# Mutating a minibinder against bacterial methionine–tRNA ligase

The target is a bacterial methionine–tRNA ligase.

Target sequence: MPITIDDFKKSEIRVGTVKHAERVPDADKLIRLEVDLGEDNLRQILSGIAEYVEPEELTGRQLLFVTNLESRVIRGLVSNGMLLAGGVGDTFTLLSPQKSVPPGTRVN

Starting minibinder: SKNYSKEEIEEVVSELIDKLLELRELDRKGELFSKKLVKAITEYTKKLKGMSEKELKRIVKKVAKKKGVSDKAERFADHIIYVLQFW

In silico complex, binder last:
Amino acid sequence: MPITIDDFKKSEIRVGTVKHAERVPDADKLIRLEVDLGEDNLRQILSGIAEYVEPEELTGRQLLFVTNLESRVIRGLVSNGMLLAGGVGDTFTLLSPQKSVPPGTRVN
Amino acid sequence: SKNYSKEEIEEVVSELIDKLLELRELDRKGELFSKKLVKAITEYTKKLKGMSEKELKRIVKKVAKKKGVSDKAERFADHIIYVLQFW
Repeated sequence: MPITIDDFKKSEIRVGTVKHAERVPDADKLIRLEVDLGEDNLRQILSGIAEYVEPEELTGRQLLFVTNLESRVIRGLVSNGMLLAGGVGDTFTLLSPQKSVPPGTRVN
Repeated sequence: SKNYSKEEIEEVVSELIDKLLELRELDRKGELFSKKLVKAITEYTKKLKGMSEKELKRIVKKVAKKKGVSDKAERFADHIIYVLQFW
């Protein structure tokens, strides 16, 4: 069933710059990100992508995030957003802006 | 995993739903989460490790009905199932 454009507009998707990325101890699928979204403080965001990428591939990179998602508690850590990625397994991909943009730039 | 009776699992789910409701209210108000709350959610979630999705959905629906939050049952179940994949 299709959603309306108003439903889609409820989501906030923004470009964030990954300032820090690390594996979560004893949680082999999780990476913990600290993301610059143009806010006063970095956001902590957890993502289940450790099977596909190393933390070093993420640091310094601009990626796409849902920024108005309700907070989740995952393995004792608070996640305040969701990294957008495409595909599964061999088709896994990160999604980045074509050129550098200000952190927090909204995706429409 | 430790073996829990049906009644023990229902109590764990009941406590977890209470903490998730508290988390959602603080989130709505823009308020900080205490370390105690984060720890409680974590410990209750861990006790559900190894349960099938079907059984979790059934128990969450039952407990949510008892607590008068049936309209949120699917959302609680989806959250718990998502988080448990990382244990």

Every structure and binding outcome described here comes from computation, and none from experiment.

## 1. Ile41→Gly

Ile41→Gly is predicted to bind far more weakly than the starting design. In binder helix 2, isoleucine rests against target Val73, whereas glycine makes no lasting contact. The mutation probably removes hydrophobic cover from Val73 and may also loosen the helix.

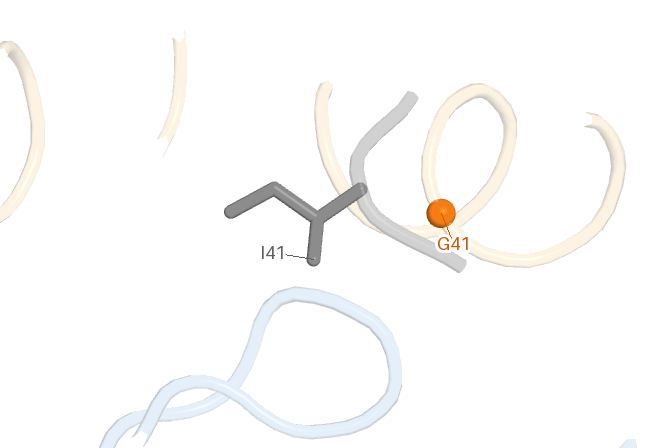
Ile41→Gly, with the old binder superimposed on the new pose and no target residue near enough to draw; close-ups show old side chains in gray, new ones in orange and target residues in blue. In every panel, a dashed line is a polar contact in that particular model; a bond that most other predictions lack is treated as absent in the text.

## 2. Arg75→Asn/Trp87→Glu

With Arg75→Asn/Trp87→Glu, computed binding is essentially unchanged. Binder Arg75, in helix 4, gives up its salt bridge to target Glu70, and terminal Glu87 only grazes the target's own Arg75, where tryptophan had packed. Neither original contact appears essential. The starting design remains the running best.

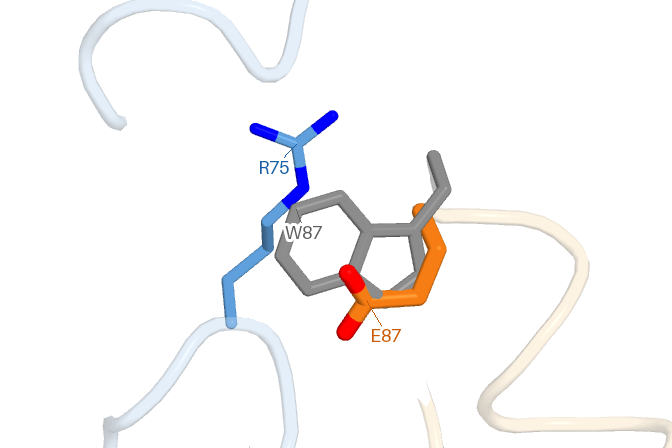
Trp87→Glu beside target Arg75.

## 3. Thr42→Phe

Thr42→Phe underperforms in silico. The helix 2 threonine touches target Gly76 and hydrogen-bonds to its backbone. Phenylalanine lies against target Arg75 and Gly76 but cannot supply that bond. Elsewhere, binder Val38 gains contact with target Val78, while binder Leu23 loses target Val73. The new packing apparently fails to repay these losses.

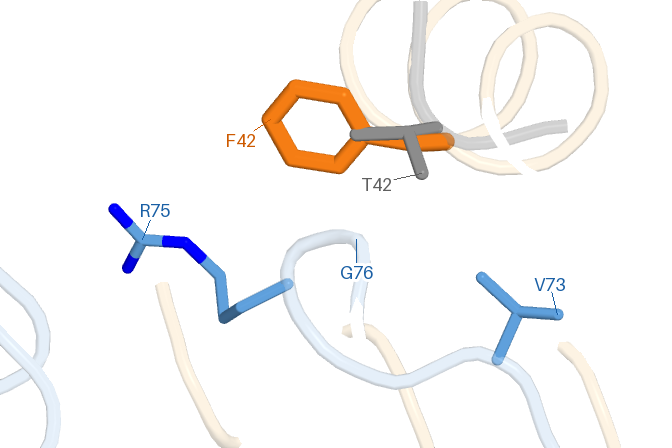
Thr42→Phe with target Val73, Arg75 and Gly76.

## 4. Tyr82→Gln

Tyr82→Gln is expected to be a much weaker binder. The helix 4 tyrosine lies against target Arg72, and with glutamine the binder can no longer be placed reliably. An aromatic ring plausibly gives arginine a broad resting surface that a flexible amide lacks.

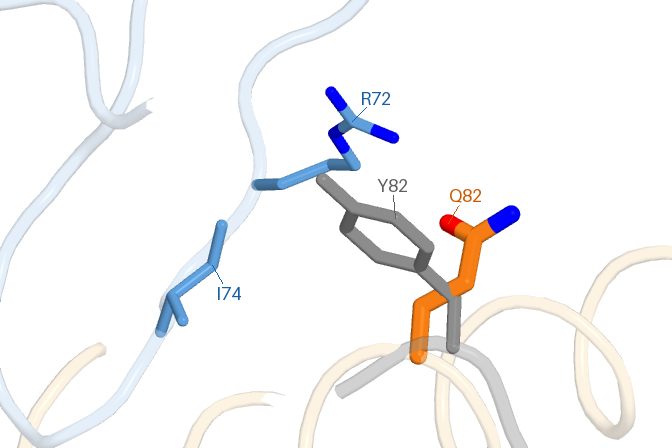
Tyr82→Gln superimposed on the earlier design's pose, with target Arg72 and Ile74.

## 5. Leu23→Met/Asp27→Glu

Leu23→Met/Asp27→Glu is predicted to bind more tightly and becomes the running best. Both positions lie in helix 1. Glu27 keeps aspartate's hydrogen bonds to target Ser71 and its backbone, and adds packing against target Glu70. Met23 only brushes target Ser71 and Val73, where leucine had packed against Val73. Glutamate's longer reach may explain the gain, but neither mutation is tested alone.

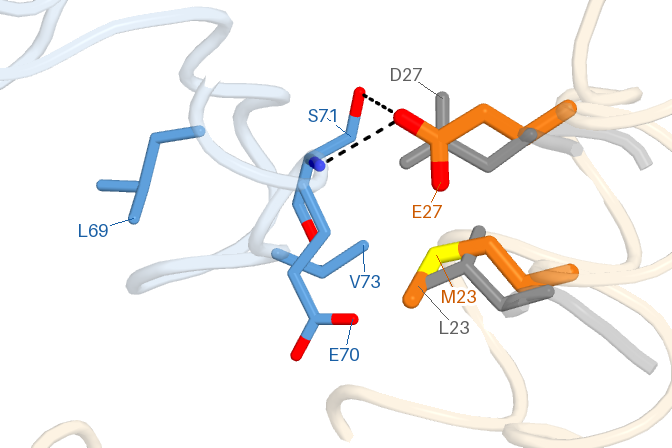
Leu23→Met/Asp27→Glu with target Leu69, Glu70, Ser71 and Val73.

## 6. Arg75→Lys

Arg75→Lys performs about as well as the running best in silico and is not kept. Although still positive, lysine does not maintain the salt bridge to target Glu70, and binder Phe86 loses contact with target Lys29. Both interactions seem dispensable.

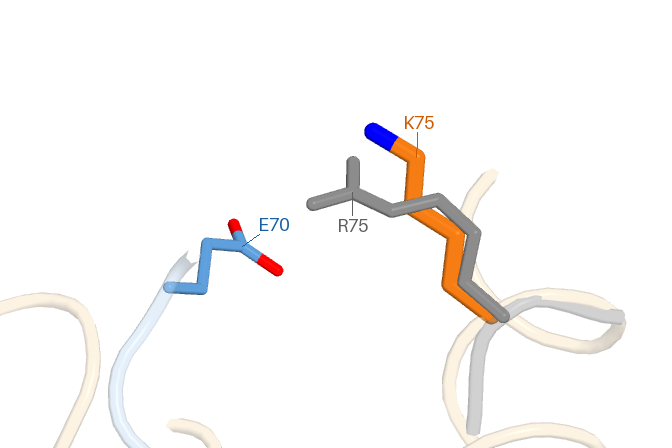
Binder Arg75→Lys near target Glu70.

## 7. Arg75→Ile

Computed binding stays about level with Arg75→Ile, so the running best stands. Isoleucine has no charge to pair with target Glu70 and scarcely reaches it. Tolerance of amide, charged and hydrophobic replacements suggests that this binder position contributes little.

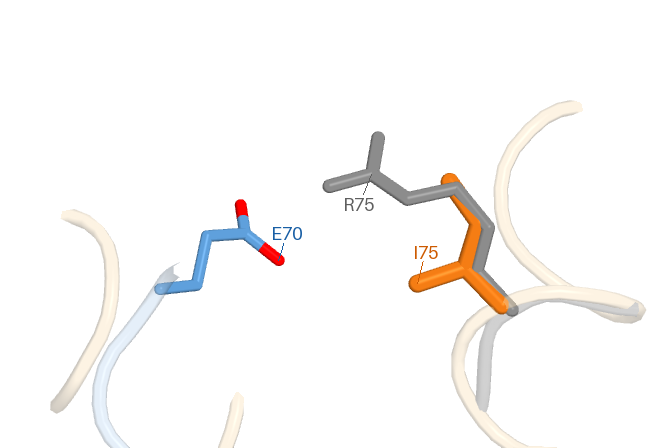
Binder Arg75→Ile near target Glu70.

## 8. Glu27→Lys/Thr42→Asn

Computed binding goes down with Glu27→Lys/Thr42→Asn. Lys27 hydrogen-bonds to target Ser71 and Asn80, but loses glutamate's bond to the Ser71 backbone and its packing against target Glu70. Asn42 preserves threonine's contacts with target Gly76, and binder Val38 picks up target Val78. Suspicion falls on lysine, whose charged amine cannot accept a hydrogen bond, although the pairing leaves the cause open.

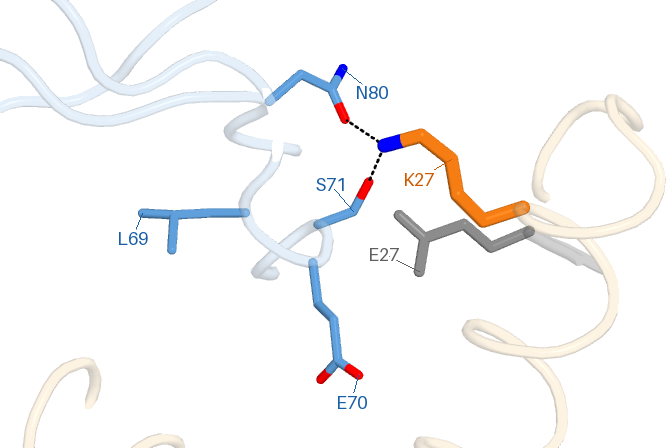
Glu27→Lys with target Leu69, Glu70, Ser71 and Asn80.

## 9. Gln85→Met/Phe86→Lys

Gln85→Met/Phe86→Lys, in helix 4, is predicted to bind far more weakly. Gln85 only skims target Lys29, but Phe86 nestles among target Lys29, Leu30, Gly48 and Ile74, and its backbone hydrogen-bonds to target Arg75. The variant has no dependable modelled placement. Putting a charge on this largely nonpolar patch is a likely cost, though methionine may contribute.

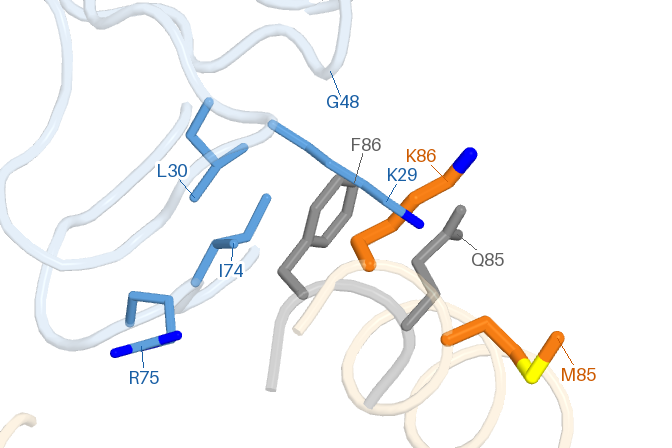
Gln85→Met/Phe86→Lys superimposed on the earlier design's pose, with target Lys29, Leu30, Gly48, Ile74 and Arg75.

## 10. Val38→Ala

Val38→Ala underperforms by a wide margin in silico. From helix 2, valine spans target Val73 and Gly76, while alanine reaches only Val73. New packing between binder Thr42 and target Arg75 does not compensate, suggesting that valine's particular fit matters.

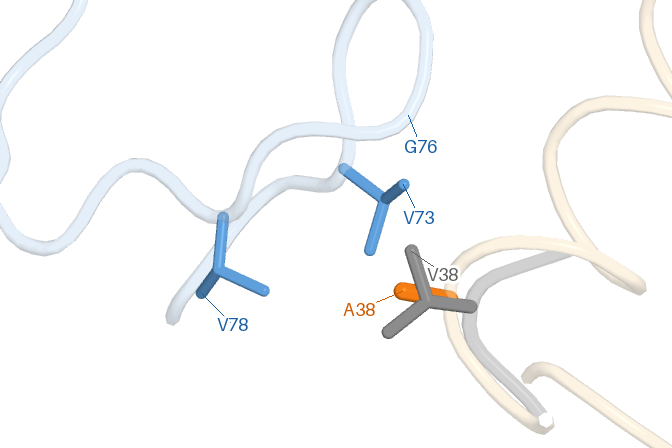
Val38→Ala with target Val73, Gly76 and Val78.

## 11. Arg24→Gln/Val38→Trp

Arg24→Gln/Val38→Trp is expected to be a far weaker binder. In helix 1, Arg24 lies along target Glu70, forms a salt bridge with it and hydrogen-bonds to the target Ser71 backbone. Glutamine removes the charge, and tryptophan may crowd valine's place beside target Val73 and Gly76. Either could be responsible, and the modelled complex is too uncertain to show new contacts.

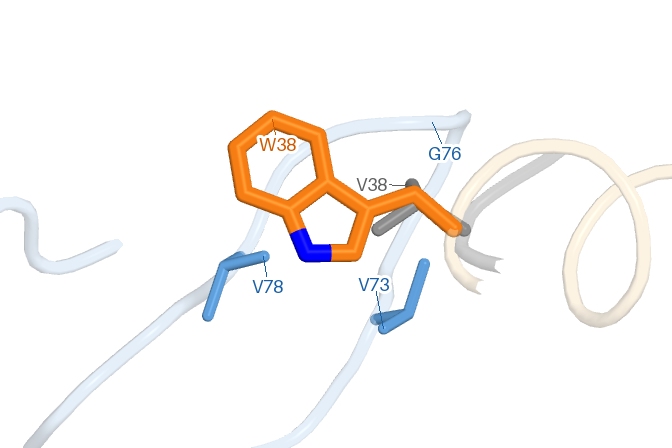
Val38→Trp with target Val73, Gly76 and Val78.

## 12. Arg24→Leu/Phe33→Tyr

Computed binding falls sharply with Arg24→Leu/Phe33→Tyr. Leucine hardly meets target Glu70 and forfeits arginine's salt bridge and backbone hydrogen bond. In a binder loop, Tyr33 retains phenylalanine's packing against target Ser71 and Val78 and adds a hydrogen bond to Ser71. Binder Val83 also gains target Val73, while binder Phe86 loses target Lys29. Losing Arg24 seems the likelier cause, but tyrosine's own effect is unknown.

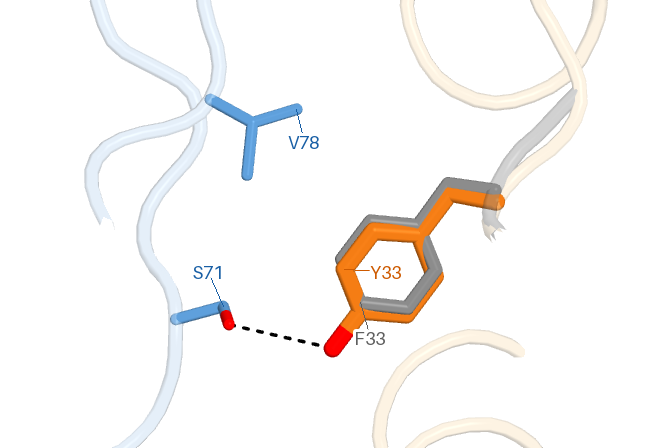
Phe33→Tyr with target Ser71 and Val78.

## 13. Gln85→Met

On its own, Gln85→Met is predicted to bind more weakly. Both side chains make only glancing contact with target Lys29. Binder Phe86 loses its contact with Lys29, but that also happens without penalty in variant 6, so the contacts do not explain this result. The larger drop in variant 9 suggests an additional cost from Phe86→Lys.

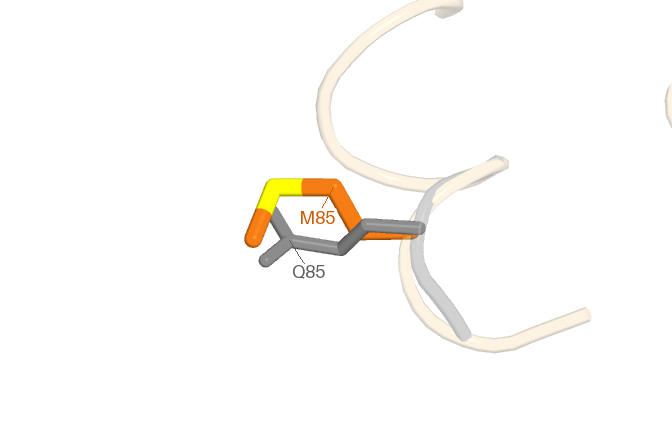
Gln85→Met, with no target residue near enough to draw.

## 14. His79→Tyr

His79→Tyr outperforms the running best in silico and is carried forward with Met23 and Glu27. Like histidine, this helix 4 tyrosine rests against target Arg72, but it also hydrogen-bonds to the backbone of target Val73. The longer, hydroxyl-tipped side chain probably accounts for the gain, which comes even as binder Phe86 loses contact with target Lys29.

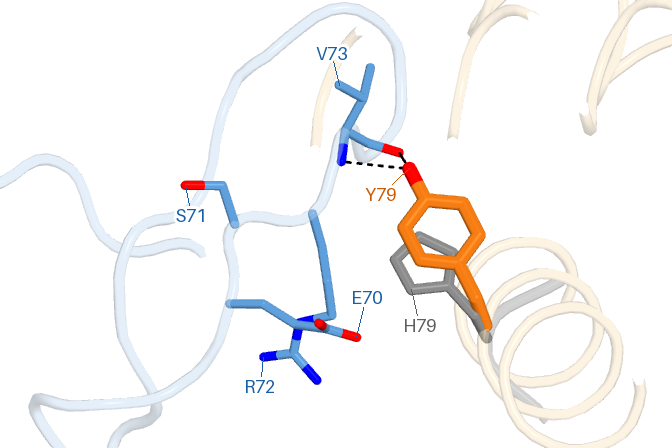
His79→Tyr with target Glu70, Ser71, Arg72 and Val73.

## 15. Phe86→Gln

Phe86→Gln sends computed binding steeply down. Glutamine still touches target Ile74 and hydrogen-bonds to the target Gly48 backbone, but the ring's packing against target Leu30 and Gly48 disappears. The binder's backbone bond to target Arg75 passes from residue 86 to Trp87. A polar contact seems a poor substitute for nonpolar coverage here.

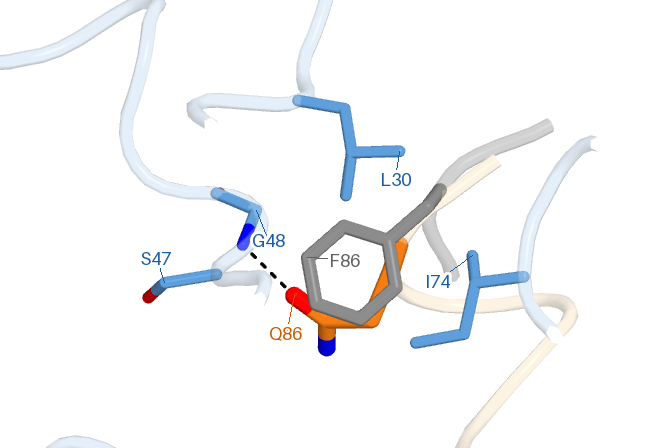
Phe86→Gln, with the old binder superimposed on the new pose, beside target Leu30, Ser47, Gly48 and Ile74.

## 16. Arg24→His/Val83→Ile

Arg24→His/Val83→Ile is expected to be a weaker binder. Histidine, shorter and mostly neutral, loses the salt bridge to target Glu70 and the bond to the target Ser71 backbone. In helix 4, Ile83 keeps valine's contact with target Ile74 and adds target Arg72, while binder Glu27 gains packing against Ser71. Every variant replacing Arg24 fares worse, which points to its importance, although each carries a second mutation.

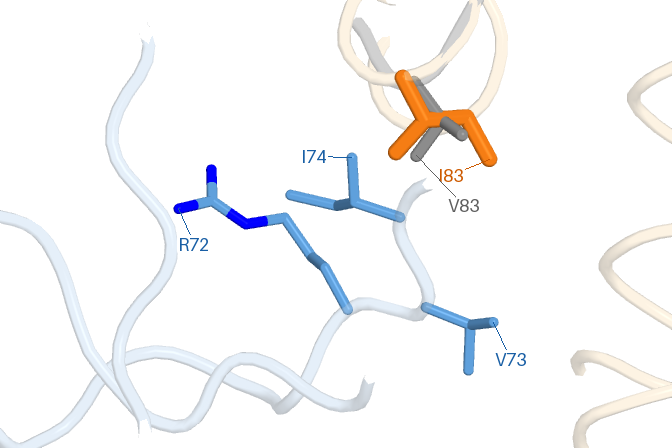
Val83→Ile with target Arg72, Val73 and Ile74.

## 17. Val38→Phe

Val38→Phe is predicted to bind much more weakly. The ring keeps contact with target Val73 but trades target Gly76 for Val78. Since both alanine and phenylalanine lose Gly76 and fare poorly, this site appears to select for valine's size and shape.

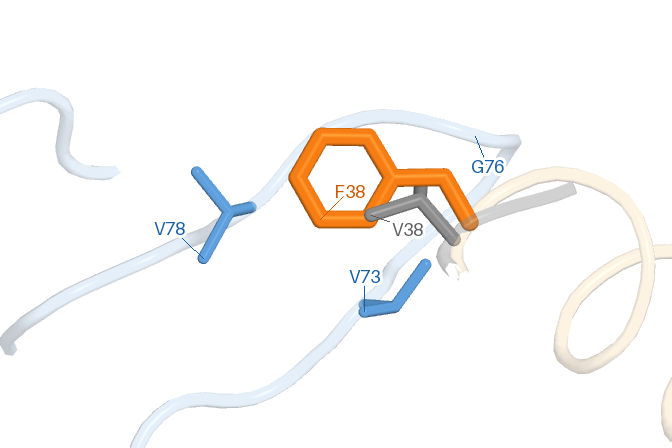
Val38→Phe with target Val73, Gly76 and Val78.

## The final design

The best design overall is variant 14, carrying Leu23→Met/Asp27→Glu/His79→Tyr. It is predicted to bind more tightly than the starting design, and its interface is modelled with confidence.

Final sequence: SKNYSKEEIEEVVSELIDKLLEMRELERKGELFSKKLVKAITEYTKKLKGMSEKELKRIVKKVAKKKGVSDKAERFADYIIYVLQFW

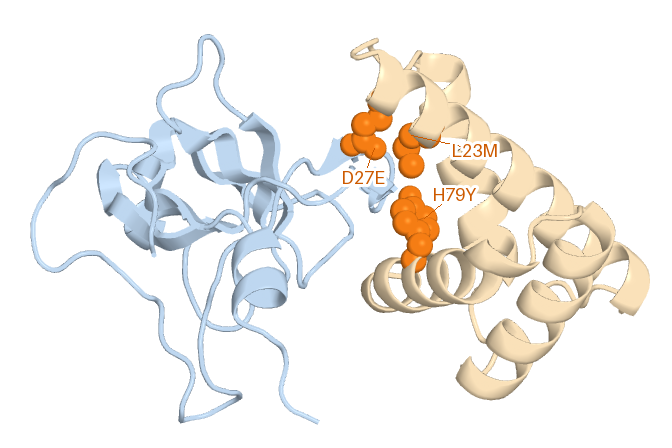
The final complex, with the target in pale blue, the binder in pale orange and the changed side chains of Met23, Glu27 and Tyr79 as orange spheres.

## What this target wants from a binder

The predictions favor a binder that surrounds the target segment from Glu70 to Val78, combining close packing with hydrogen bonds to its backbone. At target Glu70 and Ser71, they favor the long, charged binder residues Arg24 and Glu27, though this evidence comes from paired mutations. Binder Tyr79 and Thr42 supply hydroxyl groups suited to the target backbone at Val73 and Gly76.

For packing, they favor aromatic rings at binder positions 79 and 82 against target Arg72, and phenylalanine at 86 over target Leu30, Gly48 and Ile74. Branched aliphatic side chains, binder Val38 and Ile41, suit target Val73. Binder position 75 tolerates varied chemistry.

On the binder, the predictions argue against shrinking or enlarging Val38, removing the side chain at 41, placing phenylalanine at 42 or methionine at 85, and exchanging the rings at 82 or 86 for flexible polar groups. More tentatively, they disfavor replacing Arg24 or reversing the charge at 27.